The target is a Holliday junction resolvase from Candidatus Marsarchaeota, or possibly one domain of it: MVNANKASRRKGWGYRKKKNPKNRNYVRGRAREYRVIRRLLKEGAVWVVRSYASHGPIDITAVFPDRVRLIQVKKEYLPPKERRELEGLALSFSAQNIQVEVWLSKNGRFQIEVIKPPRNS

The starting binder is a nanobody (VHH) of 119 residues: EVQLVESGGGLVQPGGSLTLSCAASGFTSGIFLMAWYRQAPGKKRELVAGISDDGRTHYMDSVKGRFTISRDNAKNSVYLQMNSLRAEDTAVYYCATLAYYSGGYSFVWGQGTLVTVSS

Here is the predicted structure of the unmutated complex.
Amino acid sequence: MVNANKASRRKGWGYRKKKNPKNRNYVRGRAREYRVIRRLLKEGAVWVVRSYASHGPIDITAVFPDRVRLIQVKKEYLPPKERRELEGLALSFSAQNIQVEVWLSKNGRFQIEVIKPPRNS
Amino acid sequence: EVQLVESGGGLVQPGGSLTLSCAASGFTSGIFLMAWYRQAPGKKRELVAGISDDGRTHYMDSVKGRFTISRDNAKNSVYLQMNSLRAEDTAVYYCATLAYYSGGYSFVWGQGTLVTVSS
């Protein structure tokens, strides 16, 4: 399957065709996420789900045969508050086959970082 | 602290049907994703079916048309209707959820329920 979101969009569940908002930042943000989805499918993801409701910091959940990747997609920069939030999430999954990642969009490319739990010494 | 209670596994003949149920209990602000995985002896765990909180579903190819996943958001429950069962469907089936709280997430596995398809 090329893209799970595509089939769902075409079914058009009939709920609301109400459009908003149509600004350039919203459109660019959506396009960025679709590029992430396509790359994840190429990397072997078996199911990729984009978050529509606010579910904390995660934009994309990608299910692989042997792991789950929870991904925040950002333009260029991960603010310190958001980094701490992702680190807390990574801590709660430290004993599971789940990775928390940030994908930073820079110069038409993604820089990908696996977020580690906060250090304890 | 979400906990998962699975039920509905058992012994069934080829061509038969079973319904698996999974209820999430404990505190949560919501359940984003619920899924069924399975693991046959000597094989790797694999995703069978998944359903998101807005109703989008996914199925592995070998079960499409035979299995149906559904959820009841009010009960934080997910169901797997398995029809036209085959010997290769024999496995331990695990429920999994991605739940969120204020300020956090959890991804939780159940302990599994055995499905055996045998003459």
């Amino acid at each position: 399957m090329v893209n799970a979101n595509k089939a769902s969009r075409r079914k058009g569940w009939g709920y609301r065709k109400k459009k908003n908002p149509k600004n350039r930042n919203y459109v660019r943000g959506r396009a960025r996420e679709y590029r992430v989805i396509r790359r994840l499918l190429k990397e072997g993801a078996v199911w990729v789900v984009r978050s529509y409701a606010s579910h904390g910091p995660i934009d994309i959940t990608a299910v692989f045969p042997d792991r789950v990747r929870l991904i925040q997609v950002k333009k260029e920069y991960l603010p310190p508050k958001e980094r701490r939030e992702l680190e807390g999430l990574a801590l709660s999954f430290s004993a599971q086959n789940i990775q928390v990642e940030v994908w930073l969009s820079k110069n038409g490319r993604f820089q990908i970082e696996v977020i580690k739990p906060p250090r304890n010494s | 602290e979400v906990q998962l209670v699975e039920s509905g596994g058992g012994l069934v003949q080829p061509g038969g049907s079973l319904t698996l149920s999974c209820a999430a209990s404990g505190f949560t602000s919501g359940i984003f994703l619920m899924a069924w995985y399975r693991q046959a002896p000597g094989k790797k765990r694999e995703l069978v079916a998944g359903i998101s909180d807005d109703g989008r579903t996914h199925y592995m190819d070998s079960v499409k048309g035979r299995f149906t996943i559904s959820r009841d958001n009010a009960k934080n429950s997910v169901y797997l209707q398995m029809n036209s069962l085959r010997a290769e469907d024999t496995a331990v089936y695990y429920c999994a959820t991605l739940a969120y709280y204020s300020g956090g997430y959890s991804f939780v596995w159940g302990q599994g329920t055995l499905v055996t398809v045998s003459s």

Residues are numbered sequentially along each chain, without an antibody numbering scheme. The site on the target includes a largely hydrophobic strand surface (Val46, Trp47, Val49, Thr61, Val63), a loop running from Ser51 to Ile58, and a nonpolar patch formed by helical Leu89 and Phe93 with strand residue Ile98.

At the start, the binder's Leu33, Leu47 and His58 gather around target Trp47, while its Phe32, Asp53 and Tyr100 meet target His55. Binder Tyr105 and Phe107, both in CDR3, reach the nonpolar patch. All structures and outcomes here are computed, and none has been checked by experiment.

## Round 1: G50P and F107Q

Together, G50P and F107Q are predicted to be harmful. In the starting design, Gly50 of CDR2 grazes target Trp47, while binder Phe107 lies against target Phe93 and Ile98 and makes a backbone hydrogen bond to Gln96. The variant cannot be placed reliably on the target. Proline may distort CDR2, and glutamine may suit the nonpolar patch poorly, but their effects cannot be separated. The starting design remains the current lead.

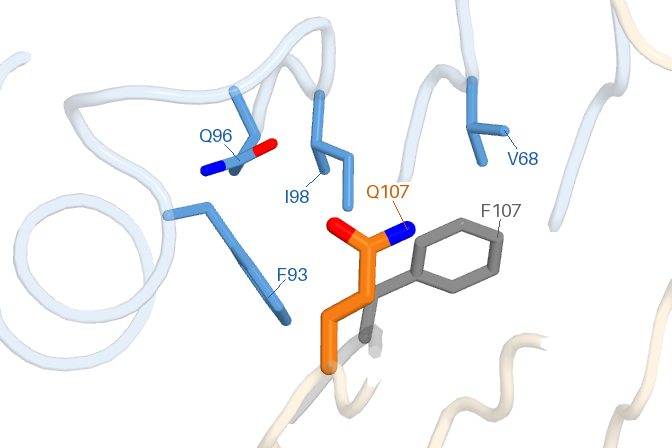
F107Q, with the old side chain in gray, the new one in orange, and target Val68, Phe93, Gln96 and Ile98 in blue. Only one of the repeated predictions is pictured each time, with dashes for its possible hydrogen bonds; the description keeps to bonds found in a majority of the models.

## Round 2: H58Y

H58Y, in CDR2, is predicted to be helpful and enters the current lead. The histidine hydrogen-bonds to the backbone of target Val46 and rests on Trp47. Tyrosine gives up that bond and packs against both residues as the pose shifts. This hydrophobic strand seems to reward a broader aromatic surface more than a single polar link.

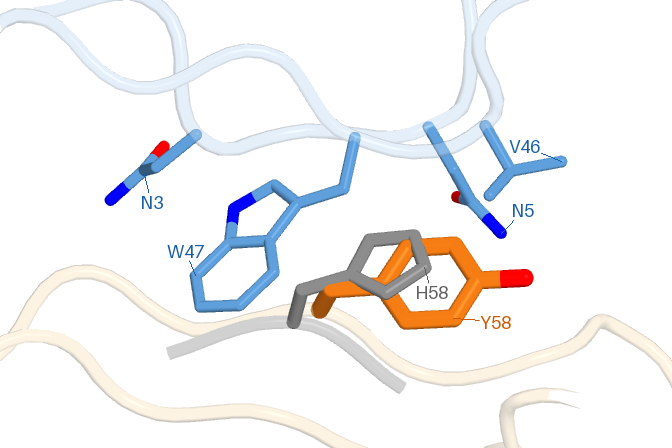
H58Y beside target Asn3, Asn5, Val46 and Trp47.

## Round 3: T57I

The CDR2 mutation T57I is predicted to be harmful, so threonine stays. It only brushes target Trp47, and isoleucine, in a shifted pose, makes an equally marginal contact with target Lys11. Such slight contacts do not explain the result.

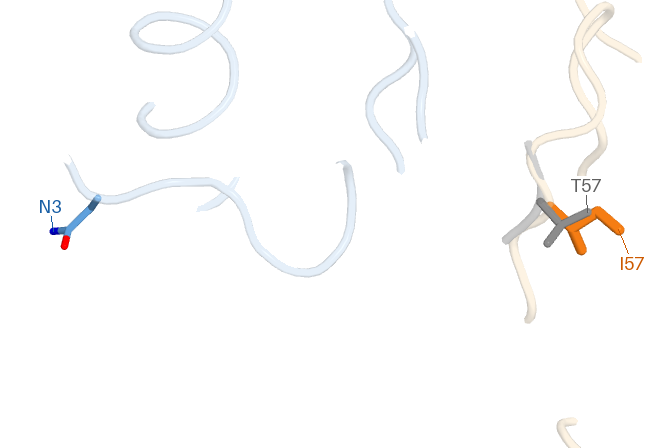
T57I, shown with target Asn3.

## Round 4: G50N

On its own, G50N is predicted to be very harmful, and it is not kept. Binder Gly50 sits just within reach of target Trp47, and with asparagine there the model finds no dependable binding arrangement. Glycine may matter because it has no side chain, leaving room for the target's indole ring, or because it permits a particular backbone shape.

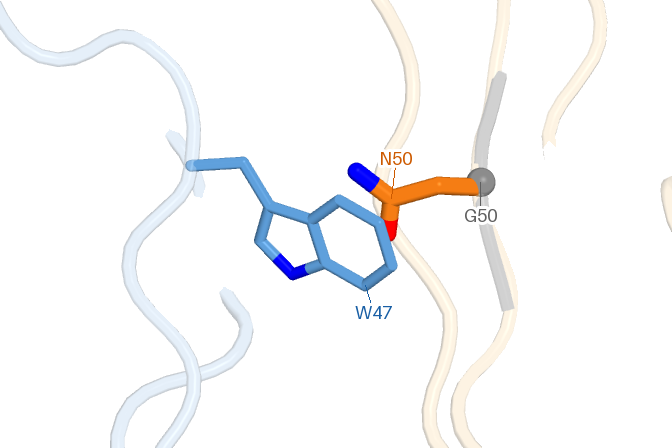
The G50N variant laid onto the earlier design's pose, near target Trp47.

## Round 5: Y105I

Y105I is predicted to be harmless but brings no clear gain, so the current lead keeps tyrosine. That CDR3 residue hydrogen-bonds to the backbone of target His55 and contacts Ile58, Leu89 and Phe93. Isoleucine retains only the contact with Ile58. A smaller hydrophobic side chain apparently suffices, though the contacts do not show why so much can be given up.

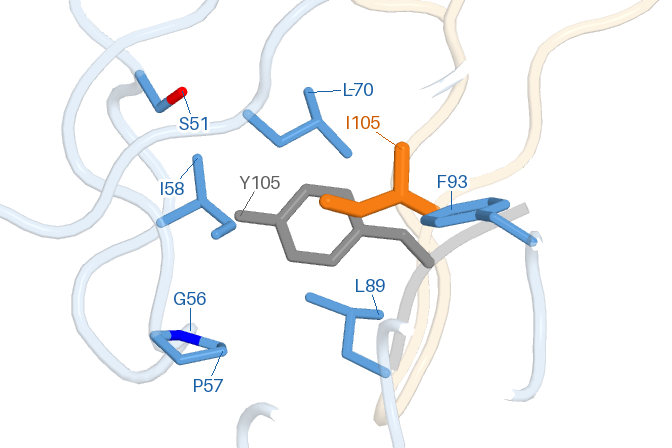
Y105I among target Gly56, Pro57, Ile58, Leu89 and Phe93.

## Round 6: L33F

In CDR1, L33F is predicted to be harmful and is set aside. Leucine and phenylalanine both contact target Trp47, Val49 and Thr61, but the pose moves. Binder Ile31, Met34 and Ile51 gain contact with target Trp13, while binder Phe32 leaves target Val49 and binder Arg56 loses its hydrogen bond to the Arg50 backbone of the target. The larger ring probably displaces the binder from a spot that leucine already fills.

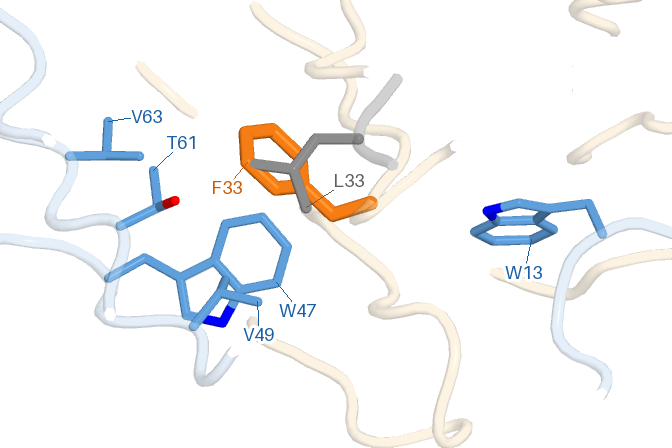
L33F with target Trp13, Trp47, Val49, Thr61 and Val63.

## Round 7: L33A and R56S

Combining L33A with R56S is predicted to be severely harmful, and the current lead stands. The mutations remove the leucine that covers target Trp47, Val49 and Thr61 and the arginine that bonds to the backbone of target Arg50. No reliable pose remains. Alanine could leave a hydrophobic gap, but this round alone cannot assign the loss to either mutation.

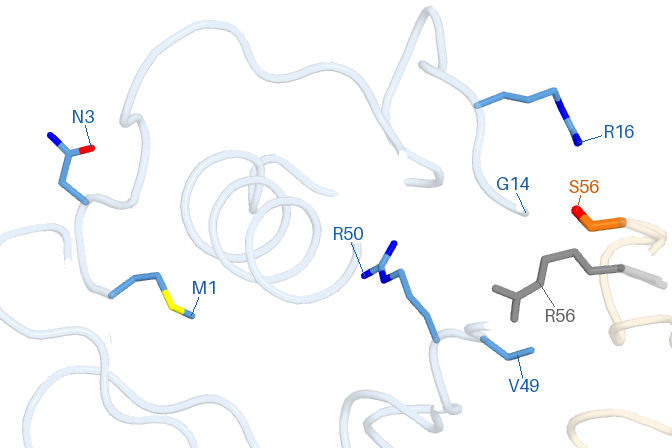
R56S near target Gly14, Arg16, Val49 and Arg50.

## Round 8: F32I and Y105R

The pair F32I and Y105R is predicted to be very harmful and is not carried forward. In the current lead, Phe32 contacts target Val49, Ser51 and His55, and binder Tyr105 spans the target's loop and helix. The variant has no trustworthy placement. A charge beside target Ile58, Leu89 and Phe93 is a plausible cause, since nonpolar isoleucine is tolerated there, but arginine is not tested alone.

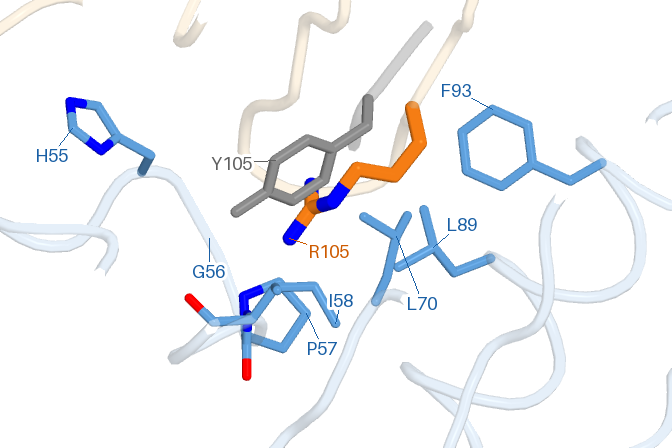
Y105R laid onto the earlier design's pose, with target His55, Ile58, Leu89 and Phe93.

## Round 9: R56Y

R56Y is predicted to be harmful, leaving the current lead unchanged. The arginine's hydrogen bond to the backbone of target Arg50 gives way to tyrosine packing against target Trp13. In the shifted pose, binder Tyr100 reaches target Gly56, but binder Phe32 loses target Val49 and Ser51. A bulky ring here may draw the binder into a less favorable position.

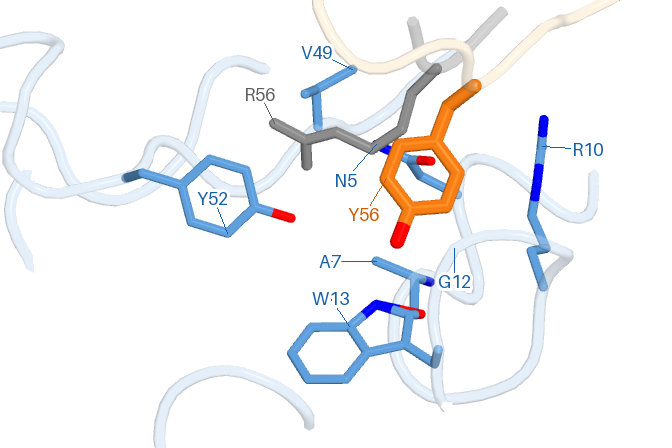
R56Y alongside target Gly12, Trp13, Val49 and Tyr52.

## Round 10: Y59Q

The prediction for Y59Q is that it is harmful, so tyrosine is retained. Neither side chain touches the target consistently, yet the pose changes and binder Arg56 loses its bond to the backbone of target Arg50. Direct contacts offer no explanation, although the tyrosine may support CDR2 from within the nanobody.

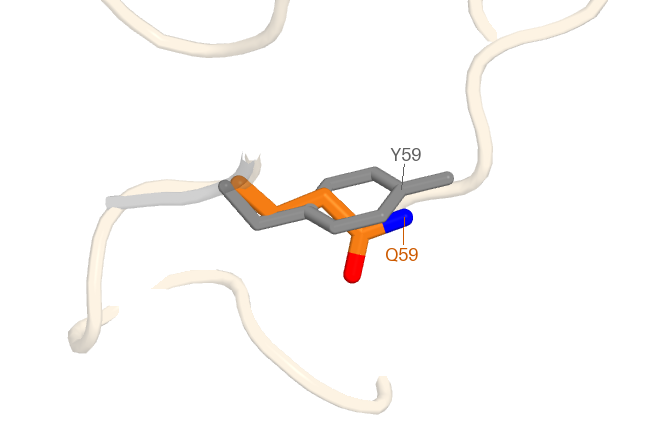
Y59Q, with the old binder laid onto the new pose and no target residue close enough to draw.

## Round 11: Y100E

Y100E, in CDR3, is predicted to be harmful and is dropped. Tyrosine rests against target His55, whereas glutamate finds no stable partner. As the binder moves, its Ser52 gains target Trp47, but its Phe32 and Leu33 both lose target Val49, and Phe32 also leaves target Ser51. The ring appears to brace the binder against the loop in a way that a flexible, charged side chain does not.

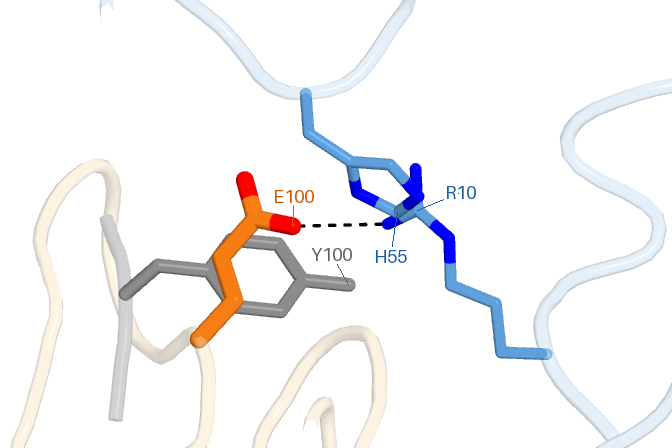
Y100E with target Arg10 and His55.

## Round 12: F32I and R56S

Made together, F32I and R56S are predicted to be helpful, and both join the current lead. Of the phenylalanine's contacts with target Val49, Ser51 and His55, isoleucine keeps only the last. Serine gives up the arginine's bond to the backbone of target Arg50 and merely skims Trp47. The pose shifts, however, bringing binder Ser52 onto target Val49 and binder Tyr100 onto target Gly56 and Pro57.

The smaller side chains may let their neighbors settle more closely, though neither can take the credit alone. Each also occurs in a very harmful pair, which points toward L33A and Y105R as the likelier problems in rounds 7 and 8.

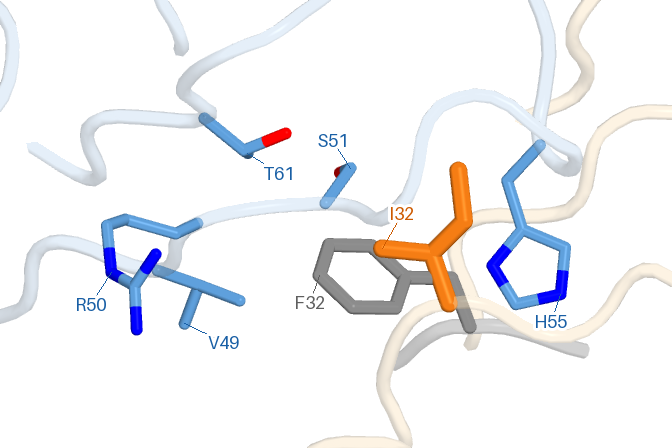
F32I beside target Val49, Arg50, Ser51, His55 and Thr61.

## Round 13: I32H

I32H is predicted to be harmful, so isoleucine stays. Histidine trades contact with target His55 for packing against Ser51 and hydrogen bonds to Ser51 and Thr61. Meanwhile, binder Tyr100 loses target Gly56 and Pro57, and binder Tyr105 also loses Pro57. The new bonds seem not to repay the lost CDR3 packing and the cost of taking polar groups out of water.

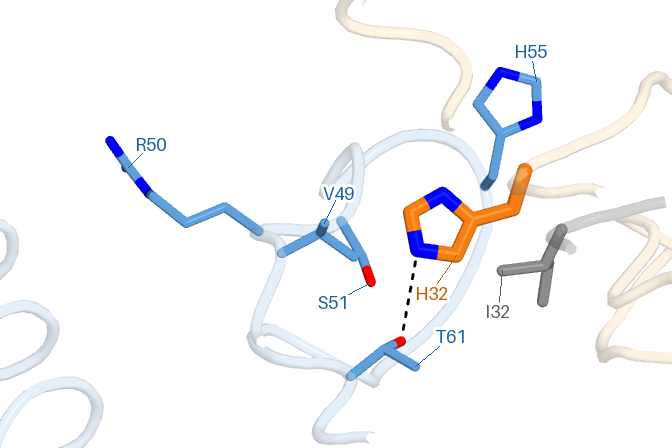
I32H among target Val49, Arg50, Ser51, His55 and Thr61.

## Round 14: D53W and G104S

The combination of D53W and G104S is predicted to be helpful and becomes the current lead. Binder Asp53 hydrogen-bonds to target His55. Tryptophan instead lies against target Tyr52 and His55 and bonds to the Arg50 backbone, while framework Asn73 gains contact with target Gly12. In CDR3, Gly104 grazes target Leu89, and serine has no lasting contact. The indole, with its broad face and hydrogen-bond donor, is the likelier contributor, although this round does not isolate it.

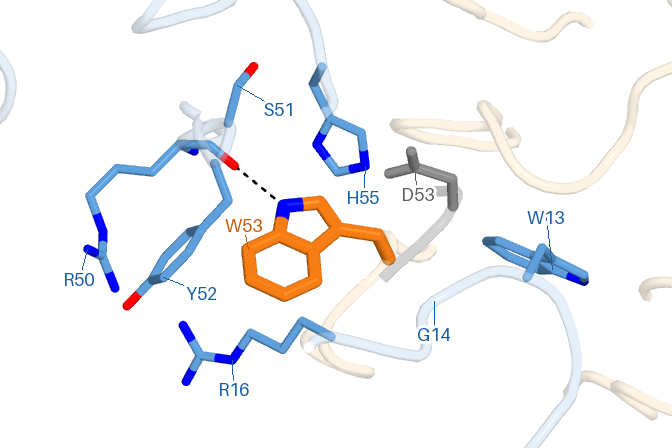
D53W near target Trp13, Arg16, Arg50, Tyr52 and His55.

## Round 15: W53D and A99T

Pairing W53D with A99T is predicted to be harmful, and neither is kept. Aspartate restores the hydrogen bond to target His55 and forms a salt bridge with Arg16, but the tryptophan's packing and its bond to the backbone disappear. Binder Ile31 and Asn76 gain hydrogen bonds to target Trp13, while binder Asn73 leaves target Gly12. Binder position 99 makes no steady contact in either form. This supports a preference for aromatic packing at position 53, though an indirect effect of threonine remains possible.

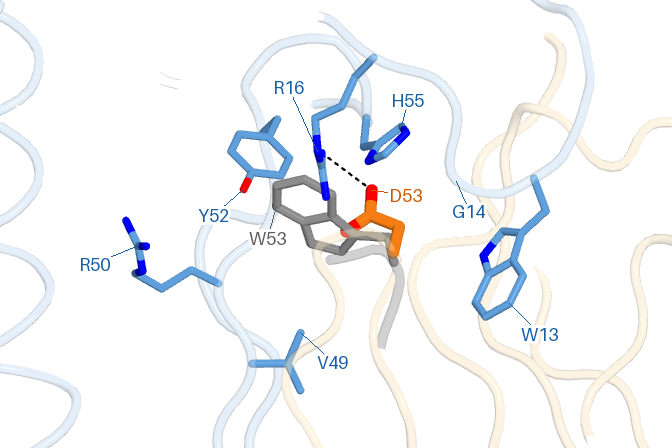
W53D with target Trp13, Arg16, Arg50, Tyr52 and His55.

## Round 16: G50D and I51L

G50D with I51L is predicted to be severely harmful, so the current lead holds. Binder Gly50 and Ile51 both lightly touch target Trp47, and Ile51 also brushes target Trp13. The variant cannot be positioned with confidence. Crowding at position 50 would fit the asparagine result, but leucine's share is unknown.

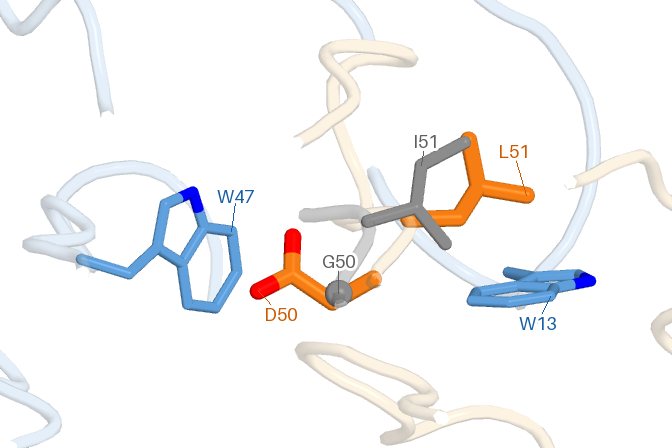
G50D and I51L beside target Trp13 and Trp47.

## Round 17: G50F and Y105F

Jointly, G50F and Y105F are predicted to be very harmful and are not adopted. Binder Tyr105 now hydrogen-bonds to the backbones of target His55 and Ile58 and contacts Gly56, Pro57, Ile58, Leu89 and Phe93. One mutation removes its hydroxyl, the other puts a large ring beside target Trp47, and no credible pose results. Given the earlier tolerance of Y105I, losing the glycine is the more probable cause.

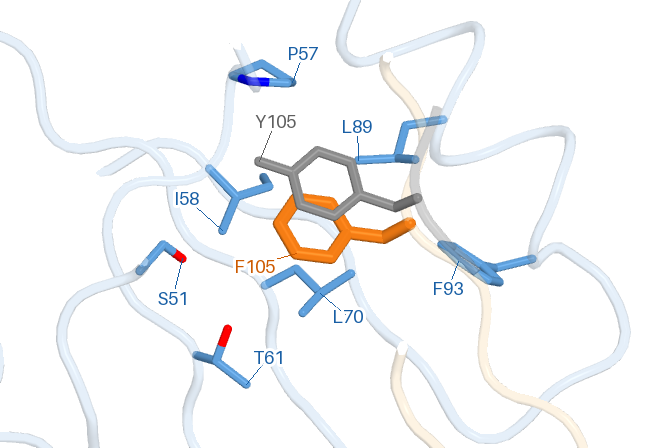
Y105F among target Ser51, Pro57, Ile58, Leu89 and Phe93.

## The resulting design

The best of the series is the round 14 design, carrying F32I, D53W, R56S, H58Y and G104S. It is predicted to be far better than the start, and its interface is modelled with confidence.

Its sequence is: EVQLVESGGGLVQPGGSLTLSCAASGFTSGIILMAWYRQAPGKKRELVAGISWDGSTYYMDSVKGRFTISRDNAKNSVYLQMNSLRAEDTAVYYCATLAYYSGSYSFVWGQGTLVTVSS

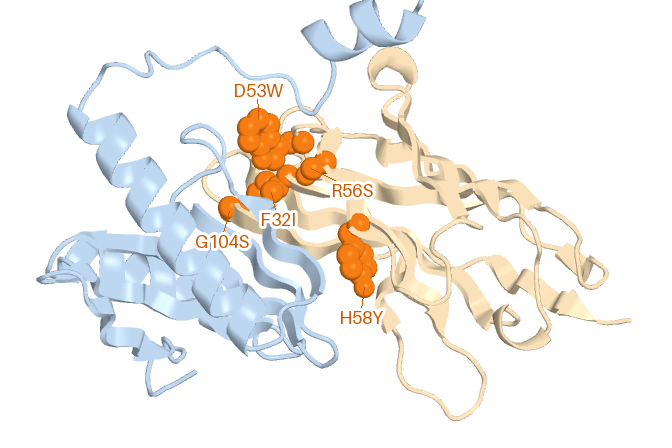
The whole final complex, with the target in pale blue, the binder in pale orange, and side chains that differ from the start as orange spheres.

## What this target wants from a binder

The predictions favor hydrophobic side chains of the right size on the target's strands. Binder Leu33, Leu47 and Tyr58 surround target Trp47, with leucine preferred to phenylalanine at 33 and tyrosine to histidine at 58. Binder position 50 is best left as glycine, since every variant that replaces it loses a reliable pose.

Around target His55, the models favor aromatic Trp53 and Tyr100 on the binder, accompanied by the smaller pair Ile32 and Ser56. Binder Tyr105 and Phe107 cover the nonpolar patch around target Phe93, and position 105 also accepts isoleucine in an earlier lead. CDR1 and framework residues pack against target Trp13 as well, but gaining contact there does not by itself signal improvement.

The predictions argue against glutamate at binder position 100, histidine at 32, tyrosine at 56 and, less certainly, arginine at 105 or alanine at 33. They also favor keeping binder Thr57 and Tyr59, despite how little these touch the target. Across the site, well-fitted packing tends to count for more in the models than an added hydrogen bond or salt bridge.